Q: The target is a DUF4258 domain-containing protein from Actinomycetota.

Target sequence: MDDKRLSGYPDGGVVIAESARKHGVSDEDMVHAARHAIAEVGQGDRVLLIGAGLDGSLLEVVVLDPDTDPVIIHAMALRPKFYAYLPWGR

Starting minibinder: MSKQEIKDEIEKIESKKNKSEEDIERLIKLKVELLEHEAEEHLKEGKITEEEYNDFVNDKKKIAKFLENGELEEAAKTLIFADAAVY

A: All structures and binding effects here are computed rather than measured, so they may be mistaken.

Q: Binder Ile80 rests against target Leu48, Phe82 and Tyr85, while binder Asp83 forms salt bridges with target Arg79 and Lys81. How should I80Q/D83E rank against the starting design, our reference?

A: Far below it, by prediction. The variant has no reliable placement on the target. Glutamine probably suits the hydrophobic patch poorly, and the longer glutamate may misplace the charge, but their effects cannot be separated.

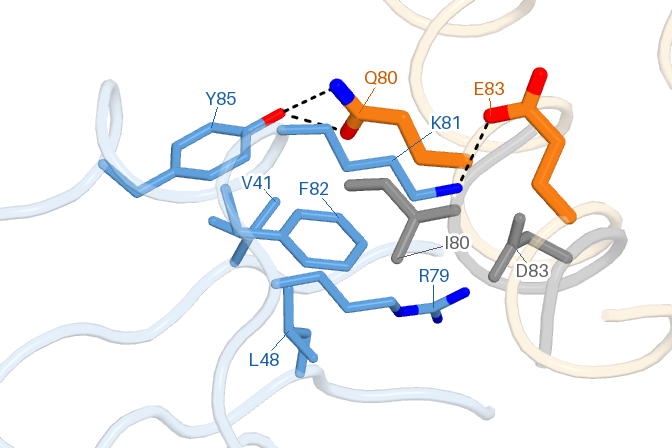
I80Q/D83E, with old side chains gray, new ones orange and target residues, including Leu48, Arg79, Lys81 and Phe82, blue. The close-ups each come from a single predicted structure, whose polar contacts are dashed; the description keeps to bonds found in a majority of the models.

Q: Binder Glu74 hydrogen-bonds to target Gln43, and binder Phe81 lies against target Arg46, Val47, Leu48 and Val62. Can E74M/F81Y out-bind the reference?

A: No, it is predicted to fall far short, with no dependable binding arrangement. Methionine gives up a polar side chain, and tyrosine may bring a hydroxyl into largely nonpolar surroundings.

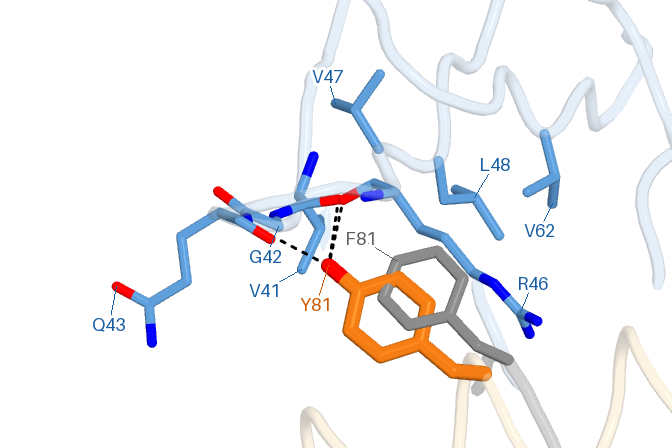
F81Y beside target Arg46, Val47, Leu48 and Val62.

Q: Consider D83K/Y87V, which changes the binder's salt-bridging Asp83 and its terminal Tyr87, linked by a backbone hydrogen bond to target His23. Does it raise, lower or preserve binding?

A: It lowers predicted binding sharply, and the new contacts are uncertain. A plausible cause is repulsion between the lysine and target Arg79 and Lys81, though valine may contribute.

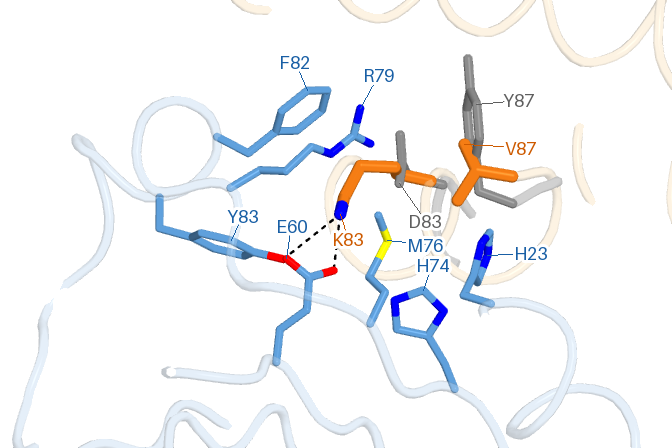
D83K/Y87V with target His23, His74, Met76 and Arg79.

Q: Glu36 and Glu38, in the binder's second helix, make no lasting target contact. Does E36Q/E38I strengthen or weaken the complex?

A: It strengthens the modelled complex and becomes the reference. Neither new residue engages the target. Elsewhere, binder Glu74 and Thr78 lose their hydrogen bonds to target Gln43, which now rests against binder Glu74 and Phe81. These contacts do not readily explain the gain.

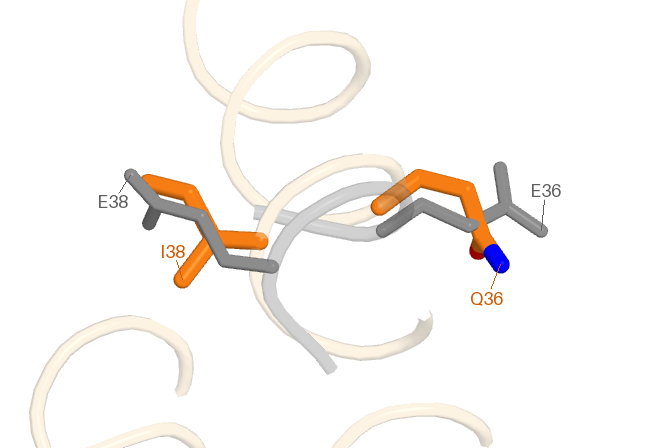
E36Q/E38I, with no target residue near enough to draw.

Q: Binder Glu52 forms a salt bridge with target Lys22, and binder Phe81 sits among target Gln43, Arg46, Val47, Leu48 and Val62. Where should E52R/F81Y rank?

A: Far below the reference in predicted binding. Binder Arg52 touches target Ser19, and the salt bridge is gone. Binder Tyr81 hydrogen-bonds to the backbone of target Val41 and Leu48, and the earlier bonds to target Gln43 return. Apparently these do not repay the lost charge pair, the cost of burying a hydroxyl, or both.

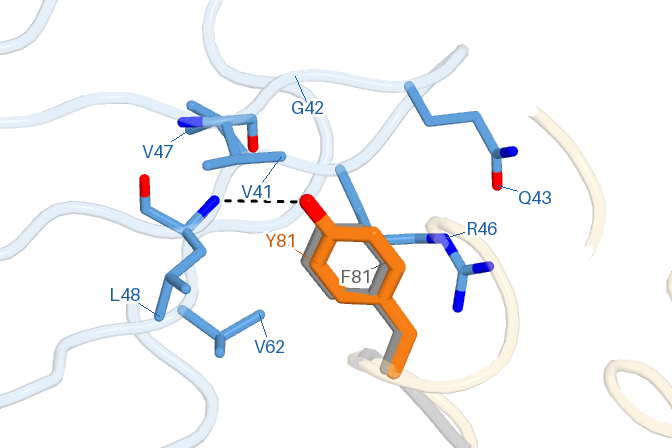
F81Y with target Val41, Arg46, Val47, Leu48 and Val62.

Q: Binder Lys47, in a loop, grazes target Lys22, while binder Asp83 pairs with target Arg79 and Lys81. Can K47D/D83L out-bind the reference?

A: No, its computed binding is much weaker. Binder Asp47 still only grazes its neighbour. Binder Leu83 leans on target Arg79 and Phe82 but cannot form salt bridges, and binder Ile80 leaves target Val41 and Leu48. Those losses probably outweigh new contacts elsewhere.

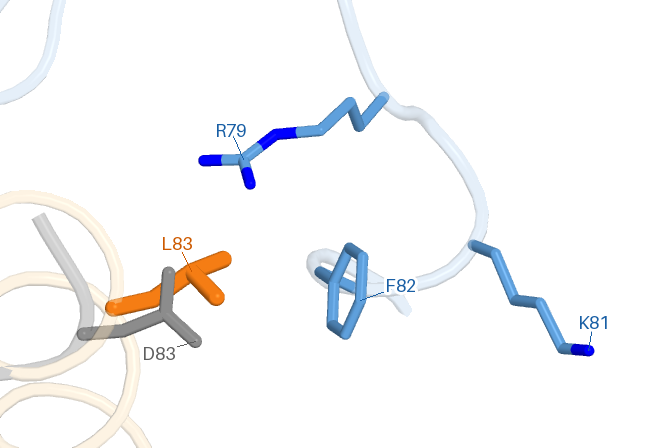
D83L with target Arg79, Lys81 and Phe82.

Q: Consider K62E/F81Y. Binder Lys62 sits near the similarly charged target Arg46, and binder Phe81 fills the site around target Val47 and Leu48. Does binding rise, fall or hold?

A: It is predicted to fall steeply. Binder Glu62 removes the repulsion but finds no stable partner, while binder Tyr81 hydrogen-bonds to the backbone of target Val41 and Arg46. Tyrosine's poor showing with different companion mutations suggests this site prefers a plain ring, although none of these variants isolates it.

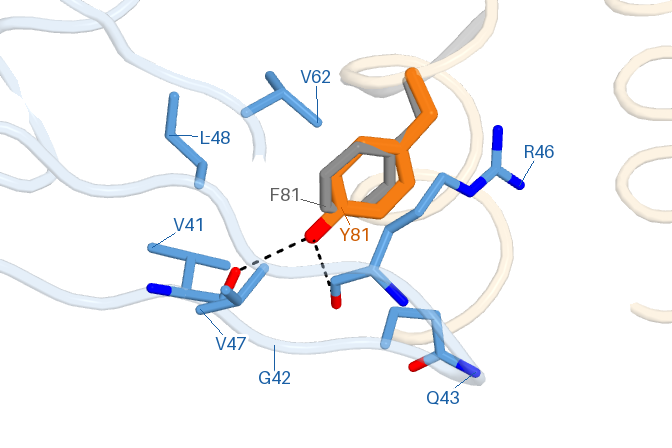
F81Y among target Val41, Gln43, Arg46, Val47 and Val62.

Q: Binder Glu74 touches target Gln43, and binder Asp83 bridges target Arg79 and Lys81. Does E74D/D83E strengthen or weaken the complex?

A: It greatly weakens the predicted complex, despite keeping both charges. Binder Asp74 retains its contact, but binder Glu83 loses its partners and binder Ile80 leaves target Leu48. Side-chain length therefore seems to matter at position 83, as well as charge.

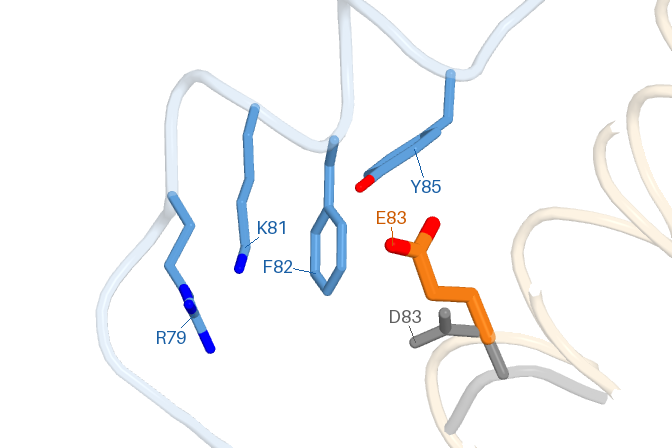
D83E with target Arg79, Lys81, Phe82 and Tyr85.

Q: Binder Glu52 pairs with target Lys22, and binder Ile80 covers target Val41, Leu48, Phe82 and Tyr85. How should E52K/I80S rank?

A: Far below the reference, the prediction says, and without a trustworthy bound structure. Lysine would face another positive charge, while serine is probably too small and polar for the hydrophobic patch.

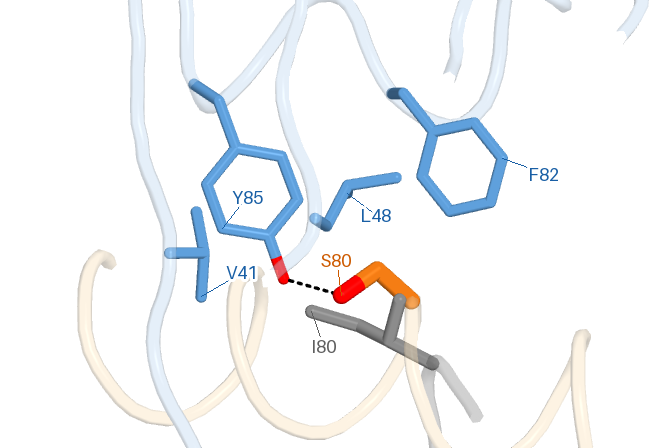
I80S with target Val41, Leu48, Phe82 and Tyr85.

Q: Binder Asp55 has no persistent target contact, while binder Tyr87 makes backbone hydrogen bonds to target Lys22 and His23. Can D55I/Y87E out-bind the reference?

A: Yes, it is predicted to, and both mutations carry forward. Binder Glu87 keeps the bond to target His23, lies against target Met76 and gains a salt bridge with target Arg79. Binder Ile55 just brushes target Arg46, and binder Phe66 replaces Glu74 against target Gln43. The new charge pair is a likely contributor, but either mutation could help.

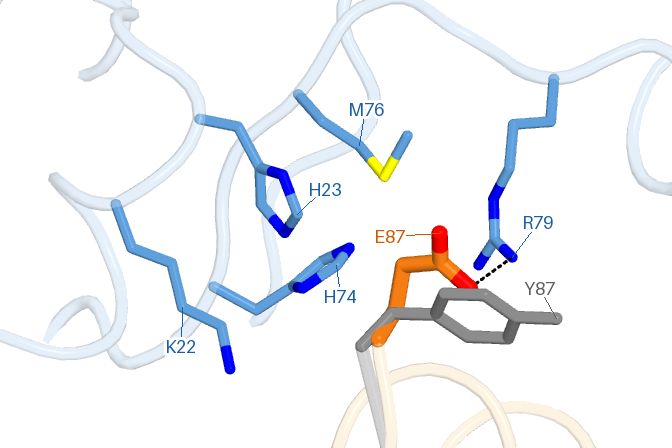
Y87E with target Lys22, His23, Met76 and Arg79.

Q: Consider A84I/E87K. Binder Ala84 touches target His74, and binder Glu87 holds that salt bridge to target Arg79. Does this raise, lower or preserve binding?

A: It lowers expected binding. Binder Ile84 reaches target Val62 as well as His74, but binder Lys87 puts a positive charge beside target Arg79. Trading attraction for repulsion may explain the drop, though the bulkier isoleucine could share responsibility.

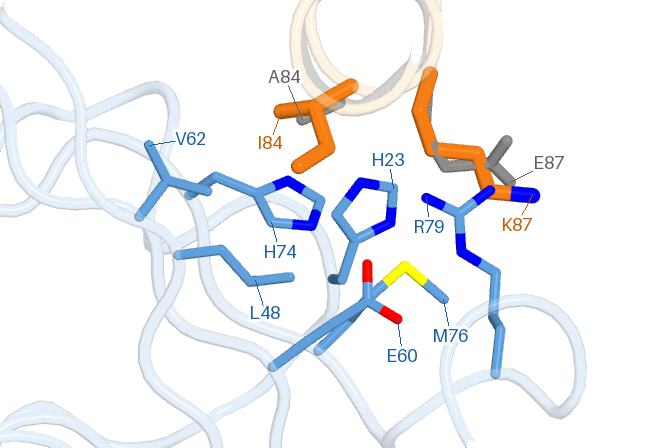
A84I/E87K with target His23, Val62, His74, Met76 and Arg79.

Q: Binder Lys77 lies along target Val41 and Gln43, and binder Phe81 nestles by target Val47, Leu48 and Val62. Does K77Y/F81D strengthen or weaken the complex?

A: It is computed to weaken it severely, leaving no convincing placement. Putting a small, charged residue in a nonpolar site is probably costly. The tyrosine's own effect is unknown.

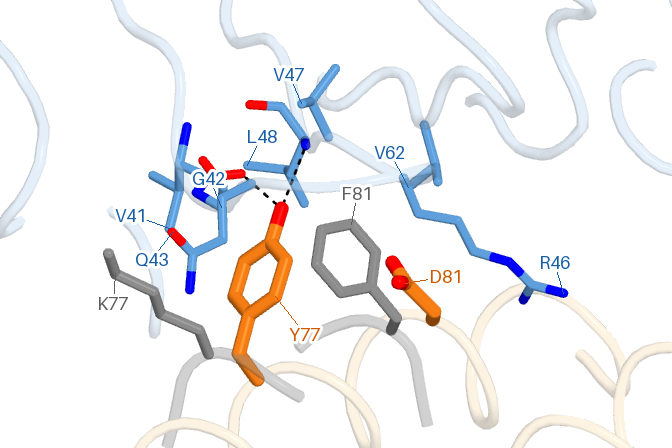
K77Y/F81D with target Val41, Gln43, Val47, Leu48 and Val62.

Q: Binder Lys62 neighbours target Arg46, and binder Ile80 spans target Val41, Leu48, Phe82 and Tyr85. How should K62D/I80Y rank?

A: Far below the reference in modelled binding. Binder Asp62 finds no steady partner, and binder Tyr80 keeps only target Phe82. Binder Lys47 also loses a backbone hydrogen bond to target Lys22. The large, flat ring seems a poor substitute for isoleucine's compact, branched shape.

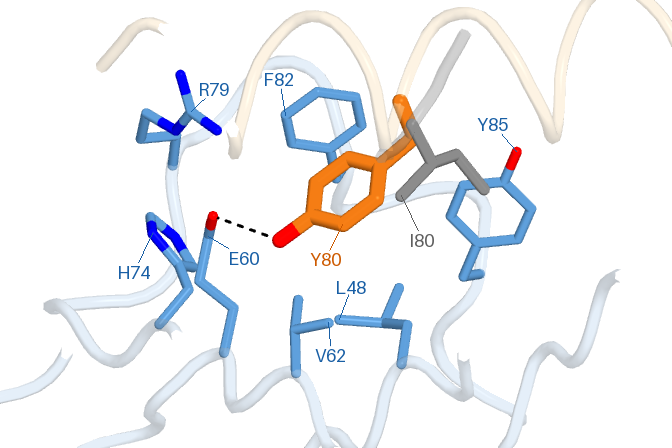
I80Y with target Leu48, Val62, Phe82 and Tyr85.

Q: Binder Ile55 skims target Arg46, and binder Asp83 pairs with target Arg79 and Lys81. Can I55L/D83S out-bind the reference?

A: No, it falls far short in the prediction. Binder Ser83 hydrogen-bonds to the same partners, binder Leu55 makes no lasting contact, and binder Ile80 leaves target Val41. Neutral hydrogen bonds probably cannot replace the salt bridges.

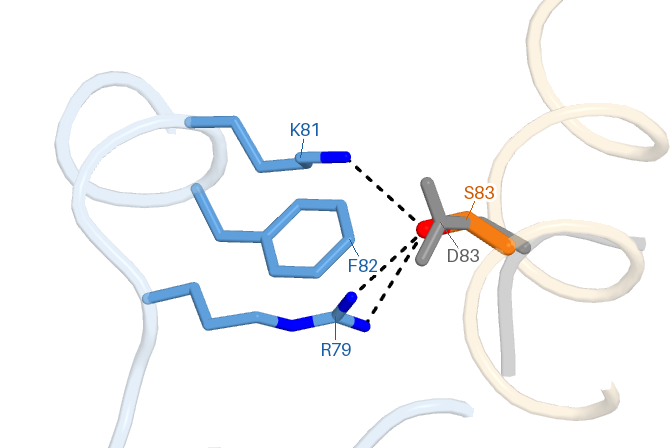
D83S with target Arg79, Lys81 and Phe82.

Q: Consider A84F/E87D. Binder Ala84 meets target His74, while binder Glu87 engages target His23, Met76 and Arg79. Is binding raised, lowered or preserved?

A: Predicted binding is greatly lowered. Binder Phe84 touches target Leu48, Glu60, Val62, His74 and Phe82, but binder Ile80 loses target Val41 and Leu48. Binder Asp87 keeps the salt bridge but gives up target His23 and Met76, bonding to target Lys22 instead. The ring may crowd out existing packing, and the shorter acid may fit less well.

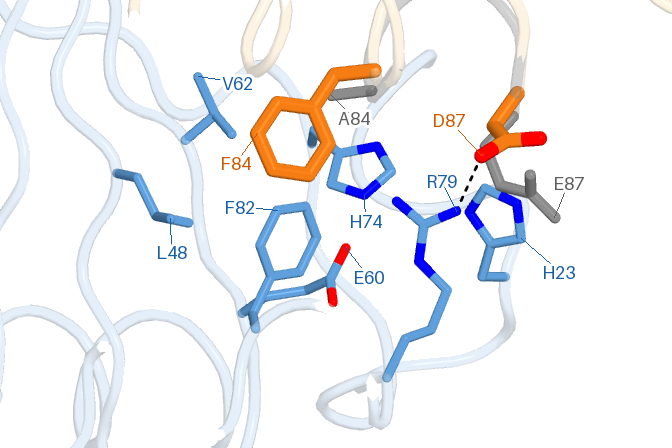
A84F/E87D with target His23, Leu48, Val62, His74 and Arg79.

Q: Binder Ile13, in the first helix, has no regular target contact, and binder Glu74 now only brushes target Gln43. Does I13L/E74S strengthen or weaken the complex?

A: It strengthens the predicted complex and becomes the reference. Binder Leu13 stays out of contact, binder Ser74 still only brushes target Gln43, and binder Phe66 loses its contact with that glutamine. The contacts offer no clear explanation.

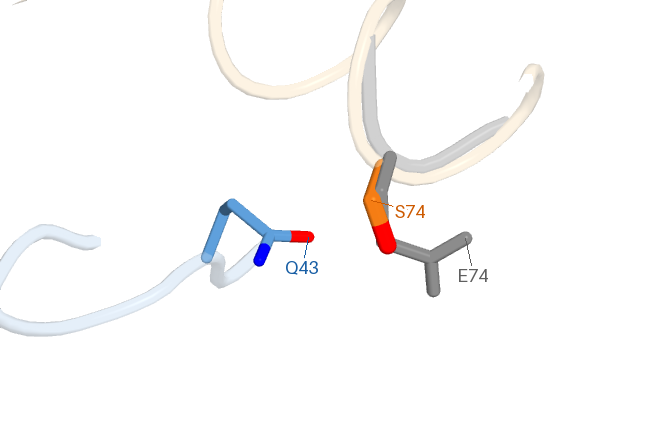
E74S beside target Gln43.

Q: Binder Ile55 lightly touches target Arg46, and Asp83, in the binder's fourth helix, bridges target Arg79 and Lys81. How should I55V/D83P rank?

A: It is predicted far below the reference, with no reliable bound arrangement. Proline removes the charge and lacks the backbone NH that helices use for hydrogen bonding, so it is the likelier cause.

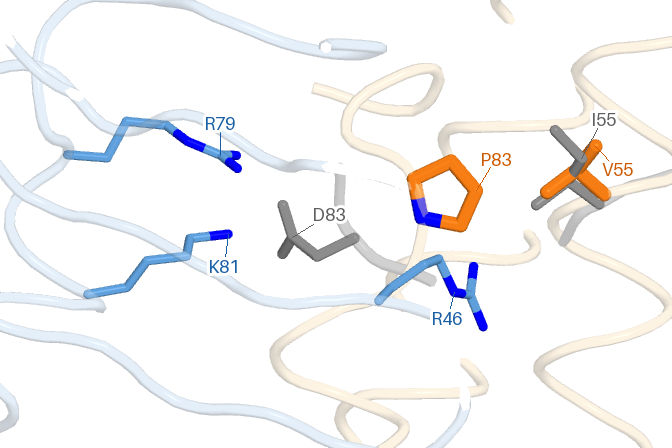
I55V/D83P laid onto the reference's pose, with target Arg46, Arg79 and Lys81.

Q: Which design is best overall?

A: The one carrying I13L/E36Q/E38I/D55I/E74S/Y87E. It is predicted to bind far better than the start, with a confidently modelled interface.

Final sequence: MSKQEIKDEIEKLESKKNKSEEDIERLIKLKVELLQHIAEEHLKEGKITEEEYNIFVNDKKKIAKFLENGELESAAKTLIFADAAVE

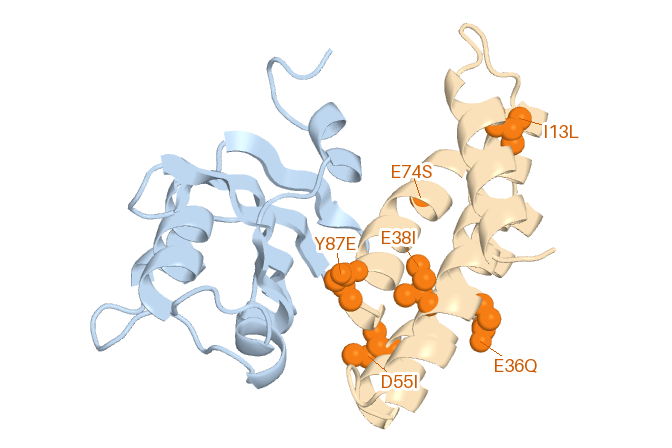
The final complex, with the target pale blue, the binder pale orange and side chains that differ from the start as orange spheres.

Q: What does this target want from a binder?

A: The predictions favor an interface carried by the binder's fourth helix and tail. Binder Ile80 supplies a branched hydrophobic side chain for target Val41, Leu48, Phe82 and Tyr85, and binder Phe81 a nonpolar ring for the site around target Val47, Leu48 and Val62. A small binder Ala84 fits against target His74.

They also favor well-placed acids. The binder's short Asp83 meets target Arg79 and Lys81, and its longer Glu87 also reaches that arginine. From the third helix, binder Glu52 and Asp59 pair with target Lys22 and Arg46, respectively.

The predictions argue against polar or aromatic replacements at binder position 80, a hydroxyl or charge at 81, bulk at 84, positive charge at 52 or 87, and replacing Asp83 even with glutamate. Because the mutations come in pairs, each of these preferences is an inference.